Reshaping a nanobody against Kluyveromyces KLLA0F10857p

The target, KLLA0F10857p, has this sequence: MSAKAAGKVENGVIKHTKESEADKRKNAGHSYRRKRGRRSKAEKSVPAEKATSLEITAKSSHNENAEKKFKLRNALKLQRKAEIDQLCHLAGSDIVMLRKGQYVTTYSLTFITTDQDQNQKKVKCVFNIPVDYPQSAIKLSKPKDCSSDDPLSRIVNNFNYKSKALLKDKQPLVIQLNYLVTNWNSLQSPEYINRDTVQKNLMSKLSD

The starting nanobody has this sequence: EVQLVESGGGLVQAGGSLRLSCVASGITIDDNPLAWYRQPPGNERDWVATILDDWELYADSVKGRFTVSRDNAKNTLYLQMNSLEPEDTATYYCWDEKSKIWGQGTLVTVSS

Here is the predicted structure of the unmutated complex.
């Protein structure tokens, strides 16, 4: 059923990559983490002082805030994992992890686009998912020595502008990358940001 | 059959340079993500660098000192290592992401 797998990112369908060998890369990335695992102490014993009623109330409120913060952080980590898993499932062999870094995880995505002459082209992009995603937006990377006049450089700049808005609108990764795929040609335009700004201002007026 | 064969390792003094090679056979490397990993003695493998087309990615510990490159005509991946430090001592492996194949490794020893 996947005779079209090589080209199926174009319309927002991204096939999942089989992961039996991903364990080797994760283990290598785990060694990468070990370089970061130093000196994590500094816990201090709790003094056995008696506290006033007000101090007891303040400590109880502080513990509740710390628990909320911890639960939120865990929920955001689970959301990140779920969105990446969904993306990898849909993209299949068209998505490949290139590194698992301290601050970002980097992937390549391959898909087919249609140019101005109606010819199909196989294109590739490299994008970074911050470790704190969804708090920070994903970003495309430029190739080495890519000039500012290159259409790919414009796509990178324009998508990196748009990805912040997509995140603010709470769009999941699959939708954000589907936007990249379906708007590949318009993202090449030097006028993309101006057109997007005008459209946002119009939509804001209509919803008021 | 897919094979990756690393070479170019050896003993070098701190501050020195080496160039590692990884010759691939049974595949073409043209559009494959290719990577270098290293395993320090008694430790796990660490990612060093990845090349895909014109994108180059580096671990923070080697940025500015190491350069990954490829020669598609020779089906060969390279790692140019400059300003070597004793902490760079490891067995260096190349990795092909599509085939999920490791090379056998080449030992680099950096002496102080």
């Amino acid at each position: 059923m996947s005779a079209k797998a090589a080209g199926k990112v174009e319309n927002g369908v991204i096939k999942h990559t089989k992961e039996s060998e991903a364990d080797k890369r994760k283990n290598a990335g785990h060694s990468y983490r070990r370089k970061r695992g130093r000196r994590s102490k500094a816990e201090k014993s709790v003094p056995a002082e008696k506290a006033t009623s007000l101090e007891i109330t303040a400590k109880s409120s502080h513990n509740e805030n710390a628990e909320k913060k911890f639960k939120l952080r865990n929920a955001l980590k689970l959301q990140r994992k779920a969105e990446i898993d969904q993306l990898c499932h849909l993209a299949g062999s068209d998505i490949v992890m290139l590194r698992k870094g301290q601050y970002v995880t980097t992937y390549s995505l391959t898909f087919i686009t249609t140019d101005q002459d109606q010819n199909q082209k196989k294109v590739k992009c490299v994008f970074n998912i911050p470790v704190d995603y969804p708090q920070s937006a994903i970003k495309l990377s430029k190739p080495k020595d890519c000039s500012s006049d290159d259409p790919l450089s414009r796509i990178v700049n324009n998508f990196n502008y748009k990805s912040k808005a997509l995140l603010k609108d709470k769009q999941p990764l699959v939708i954000q990358l589907n936007y990249l795929v379906t708007n590949w040609n318009s993202l090449q335009s030097p006028e993309y940001i101006n057109r997007d700004t005008v459209q946002k201002n119009l939509m804001s007026k209509l919803s008021d | 059959e897919v094979q990756l064969v690393e070479s170019g390792g050896g003993l070098v003094q701190a501050g020195g340079s080496l160039r590692l090679s990884c010759v691939a056979s049974g595949i073409t490397i043209d559009d494959n993500p290719l990577a270098w990993y290293r395993q320090p003695p008694g430790n796990e493998r660490d990612w060093v660098a990845t090349i895909l087309d014109d994108w180059e990615l580096y671990a923070d510990s080697v940025k500015g000192r190491f350069t990954v490159s490829r020669d598609n005509a020779k089906n060969t991946l390279y790692l140019q290592m400059n300003s070597l430090e004793p902490e760079d001592t490891a067995t260096y492996y190349c990795w092909d992401e599509k085939s999920k194949i490791w090379g056998q490794g080449t030992l680099v020893t950096v002496s102080s």

The site spans target strands bearing V96, L98, K124 and V126, a loop from S141 to K144, and helix residue L152. The nanobody meets it mainly through CDR2. Numbering is sequential along each chain, with no antibody scheme. All structures and effects on binding are computed, not measured.

The first mutant is D31F/P33G/W55I. Binder D31 grazes target K124, binder P33 rests on target L98, and binder W55 lies against target C125, V126, P143 and L152 while hydrogen bonding to the S141 backbone. Is predicted binding preserved, improved or reduced?

Greatly reduced, and no reliable pose emerges. Isoleucine lacks tryptophan's broad ring and hydrogen bond donor, a plausible cause, though the CDR1 replacements may contribute.

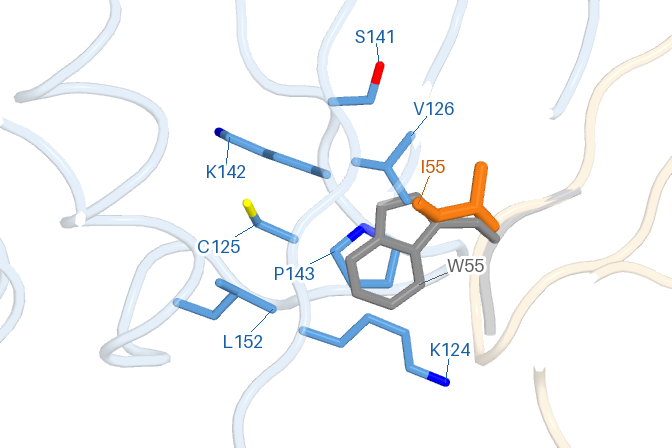
W55I is shown with the old side chain gray, the new one orange, and target residues including V126, S141 and P143 blue. These views use one predicted model apiece and draw its polar contacts as dashes; only those that persist from model to model count as bonds in the text.

D53E/W55E alters the same tryptophan and its CDR2 neighbor D53, which forms a salt bridge with target K124. In the model, does this tighten or loosen the complex?

It loosens it severely, leaving the nanobody's placement uncertain. Position 53 keeps its charge, so the likelier problem is a carboxylate at 55 facing a largely nonpolar patch.

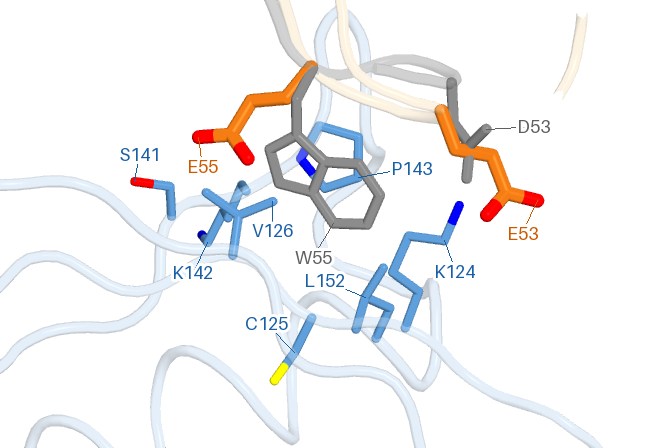
W55E and D53E appear with target K124, V126, P143 and L152.

D30E/P33A/E97N changes CDR1 residue D30, which has no lasting contact, the proline on target L98, and CDR3 residue E97, which touches target V96. Is this mutant predicted to outperform the running best at binding?

Yes, and it becomes the running best. In a shifted pose, binder N97 still touches target V96 and adds a hydrogen bond to the M97 backbone. Binder E30 stays free, and A33 only brushes target L98. An amide may suit the exposed strand backbone, but its share of the gain is not isolated.

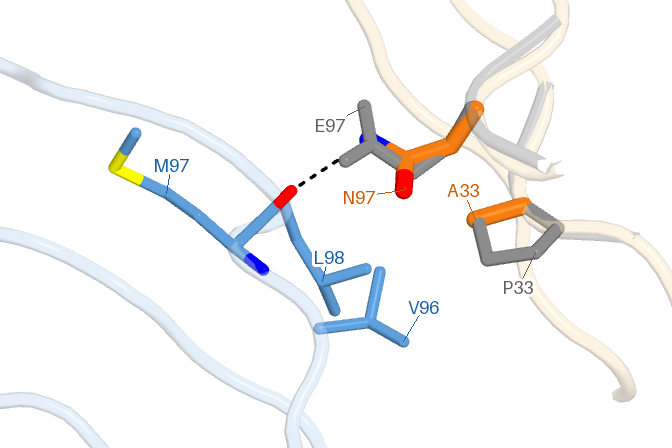
E97N and P33A appear with target V96, M97 and L98.

N32A/D53G replaces N32, a CDR1 residue with no stable partner, and the aspartate paired with target K124. Can it be regarded as beneficial for modelled engagement?

No, it is highly detrimental, and the model finds no dependable pose. The lost salt bridge or a more flexible CDR2 could be responsible.

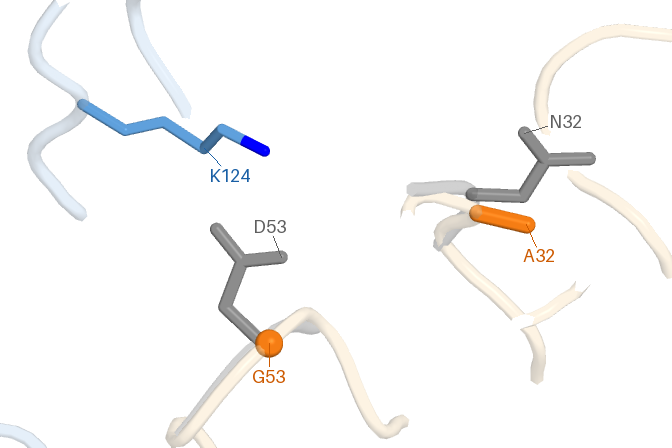
D53G and N32A appear with target K124.

In A33Y/L52E, the outgoing alanine brushes target L98, and the CDR2 leucine lies against target L98 and K124. Should I prioritize this mutant when choosing binders to make?

No, predicted binding falls steeply, with no trustworthy pose. Glutamate is probably a poor neighbor for the target's leucine, and tyrosine may crowd the interface.

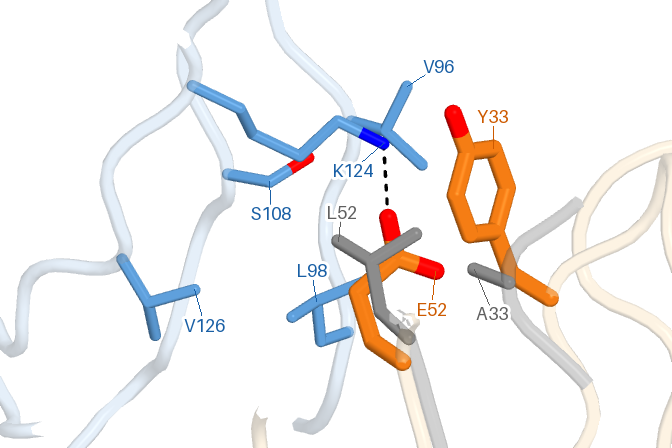
L52E and A33Y appear with target V96, L98 and K124.

D54G/W55Y/N97K replaces three residues that hydrogen bond to the target backbone, at K144, S141 and M97 respectively. What is the predicted consequence for binding?

Sharply reduced binding, without a settled pose. Tyrosine may not reproduce tryptophan's fit, glycine may slacken the loop, and lysine lacks asparagine's amide. These effects cannot be separated here.

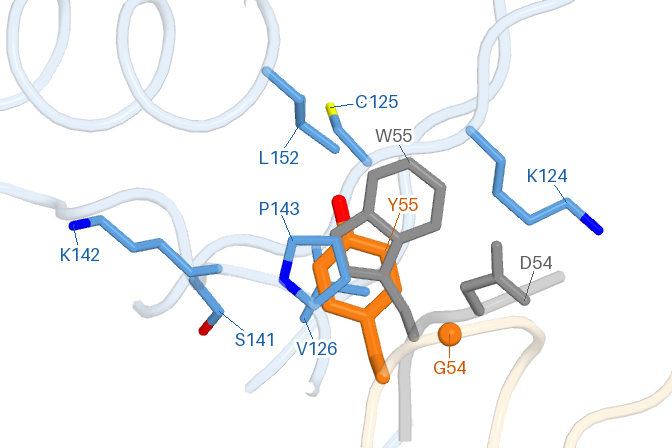
W55Y and D54G appear with target V126, S141, P143 and L152.

N32A/L52F changes the unengaged CDR1 asparagine and the leucine beside target L98 and K124. Is predicted binding preserved, improved or reduced?

Improved, and both replacements carry forward. Binder F52 keeps the leucine's partners and also reaches target S108 and V126. As the pose adjusts, binder D31 gains a salt bridge with target K124, binder W55 meets target K142, and binder N97 bonds to the target's L98 backbone. The larger ring probably covers the strand surface better, although binder A32, still without a contact, could help indirectly.

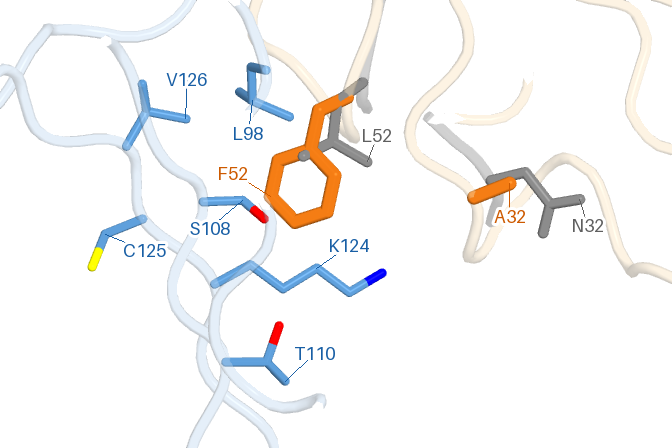
L52F and N32A appear with target L98, S108, K124 and V126.

D53G/S99R removes the CDR2 salt bridge to target K124 and replaces a CDR3 serine that has no regular contact. Is it expected to outperform the running best at binding?

Yes, and it takes over as the running best. The pose shifts, binder G53 only skims target K124, and binder R99 finds no steady partner, so these contacts do not explain the gain. D53G fared badly alongside N32A earlier. Perhaps binder F52 and the bridge from binder D31 now make the aspartate dispensable.

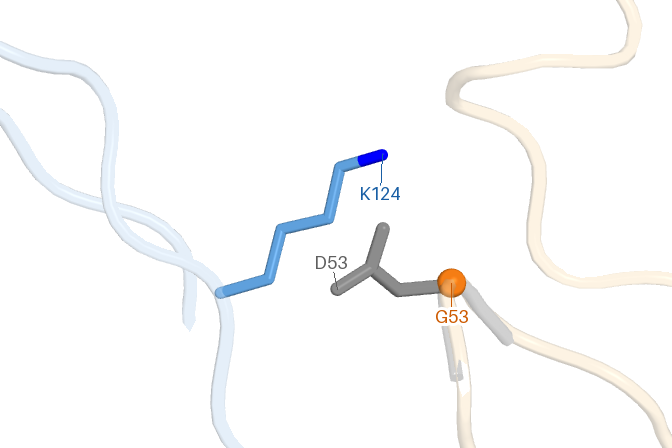
D53G appears with target K124.

F52E/W95T replaces the ring covering target L98, S108, K124 and V126, plus a CDR3 tryptophan with no persistent target contact. Does it tighten or loosen the modelled complex?

It loosens it greatly. Binder E52 makes a hydrogen bond to target S108 and a salt bridge with target K124, but does not reach V126. The pose moves, binder E30 and D31 lose their bonds to target K124, and binder D54 loses its bond to target K144. New polar contacts apparently cannot repay these losses, and W95T may also disturb the nanobody itself.

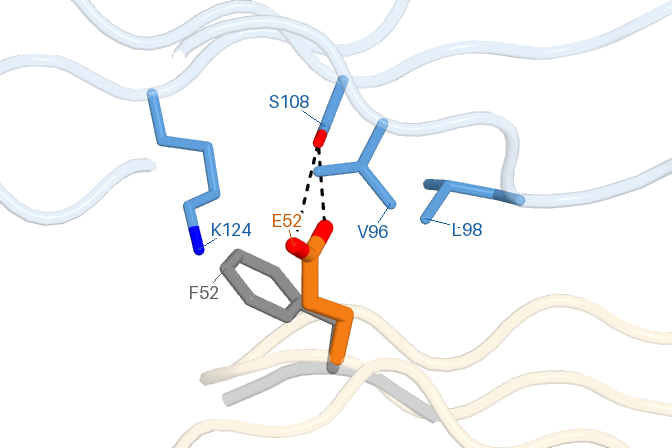
F52E appears with target L98, S108 and K124.

N97F/K98S alters CDR3, where the asparagine bonds to the backbone of target M97 and L98, and the lysine leans on target S93 and V96. Is it beneficial for predicted engagement?

No, it is strongly detrimental. Binder F97 touches target V96 and L98, while binder S98 hardly reaches target V96. In the shifted pose, target L98 loses its hydrogen bond with binder T50 and its contact with binder F52. This stretch of backbone seems to need a polar partner, which a phenyl ring cannot be.

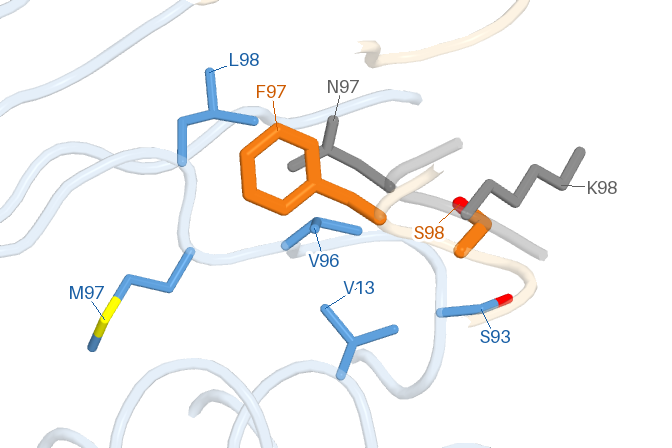
N97F and K98S appear with target S93, V96, M97 and L98.

F52S/L57I replaces the ring on the target strands and a CDR2 leucine touching target L98 and T106. Should I prioritize making it?

No, expected binding drops a long way. Binder I57 keeps its partners and adds target R99. Binder S52 touches target L98 and hydrogen bonds to K124 but gives up target S108 and V126, while binder E30 and D31 again release target K124. The resemblance to F52E points toward the missing ring.

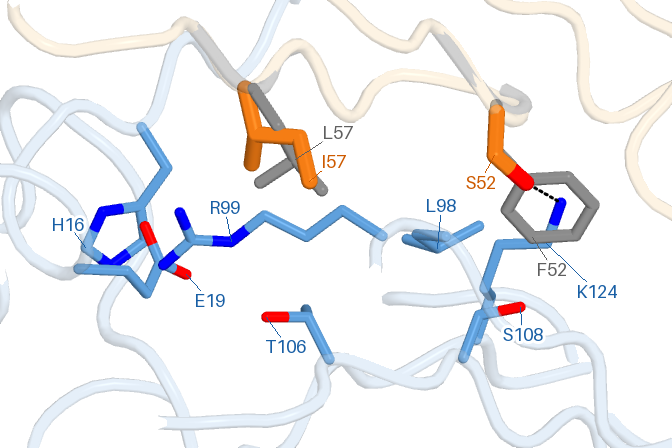
F52S and L57I appear with target L98, R99, T106 and K124.

In T50P/D54E, the original CDR2 threonine touches target L98 and bonds to its backbone, while the aspartate pairs backbone to backbone with target K144. How would you summarize the computed effect?

Much reduced binding, in a different pose. Binder E54 retains the backbone pairing, but binder P50 touches target L98 without the hydrogen bond. Proline has neither a hydroxyl nor a backbone NH, and may also distort CDR2.

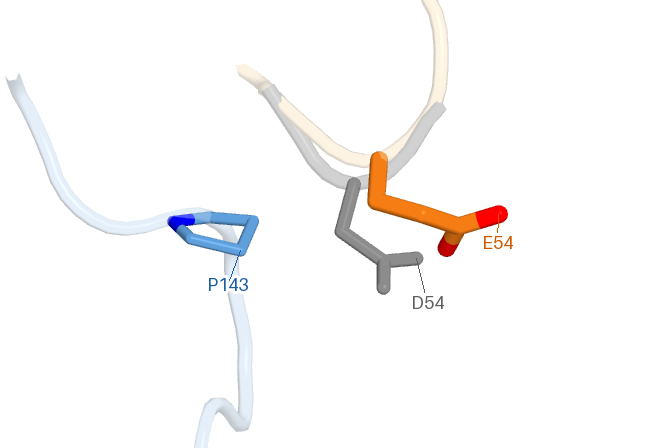
D54E appears with target P143.

W55F/E56T changes the tryptophan spanning the target's strand, loop and helix, and the glutamate that forms a salt bridge with target K144. Is modelled binding preserved, improved or reduced?

Heavily reduced. Binder F55 loses target K124, L152 and the S141 hydrogen bond, and binder T56 has no lasting contact. The shift also costs binder T50 its hydrogen bond. Both the smaller ring and the missing charge probably matter.

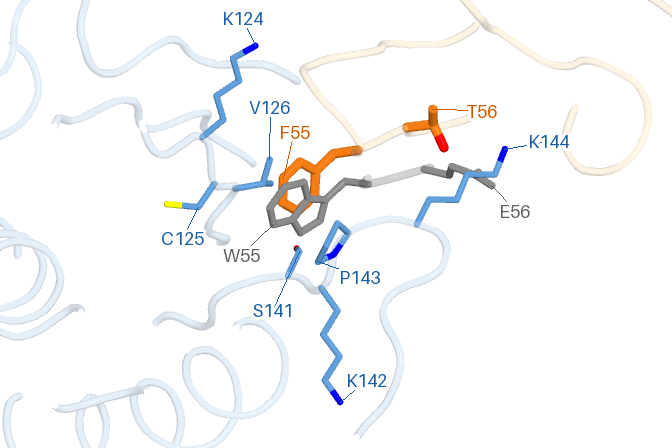
W55F and E56T appear with target V126, S141, P143 and K144.

D31E/N97H lengthens the aspartate bridging target K122 and K124 and replaces the asparagine bonded to target M97 and L98. In the model, does the complex tighten or loosen?

It loosens, clearly though not drastically. Binder E31 keeps only target K122, and binder H97 bonds only to target L98. Binder T50, F52 and L57 each lose a contact as the pose moves. Side chain length and shape seem to matter even when the chemistry is similar.

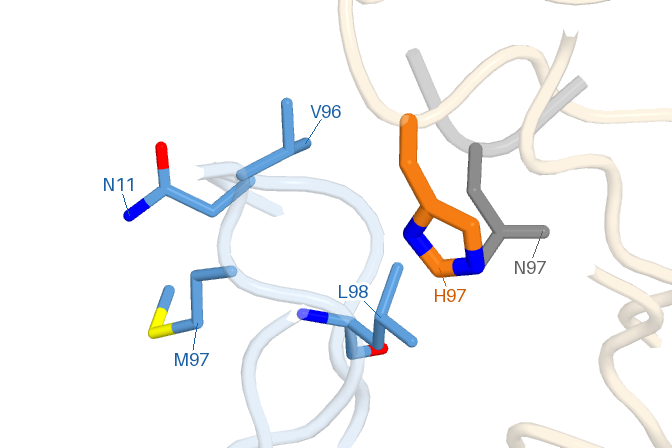
N97H appears with target V96, M97 and L98.

L57D/K100T replaces the leucine against target L98 and T106, and a CDR3 lysine with no fixed partner. Is it predicted to outperform the running best?

No, it underperforms by a wide margin and adopts another pose. Binder D57 merely grazes target R99. A short, charged side chain probably cannot supply the leucine's nonpolar packing, though K100T is not tested alone.

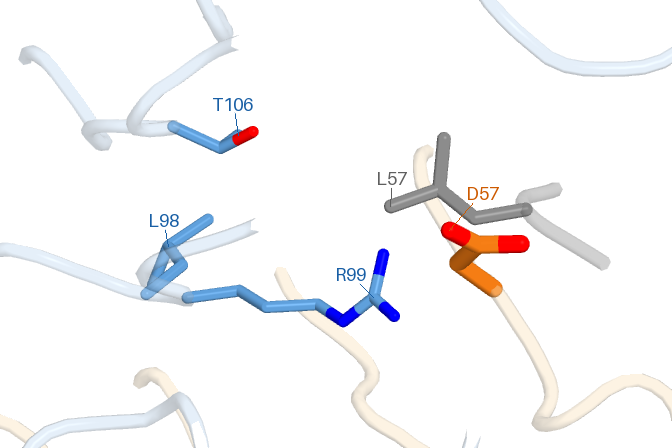
L57D appears with target L98, R99 and T106.

The best design overall carries D30E/N32A/P33A/L52F/D53G/E97N/S99R. It is predicted to bind far better than the start, with a confidently modelled interface.

Its sequence is: EVQLVESGGGLVQAGGSLRLSCVASGITIEDAALAWYRQPPGNERDWVATIFGDWELYADSVKGRFTVSRDNAKNTLYLQMNSLEPEDTATYYCWDNKRKIWGQGTLVTVSS

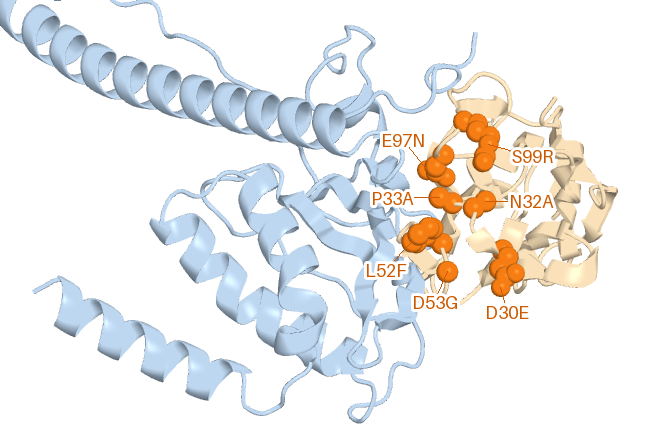
The whole final complex is shown with the target pale blue, the binder pale orange, and side chains that differ from the start as orange spheres.

The predictions favor a nonpolar CDR2 core: phenylalanine at 52 over target L98 and V126, tryptophan at 55 reaching from target V126 to P143 and L152, and leucine at 57 beside target T106. Around it, they favor binder T50 and N97 bonding to the target's strand backbone, and the backbone of binder 54 pairing with target K144. Acidic side chains suit the lysines, with binder D31 meeting target K122 and K124, and binder E56 meeting target K144.

They disfavor mutants with acidic residues at binder 52, 55 or 57, smaller side chains at 52 or 55, proline at 50, or bulkier substitutes for N97. Because every mutant combines replacements, these preferences are inferences, and binder position 53 shows that the same replacement can appear in a loss or a gain depending on the surrounding sequence.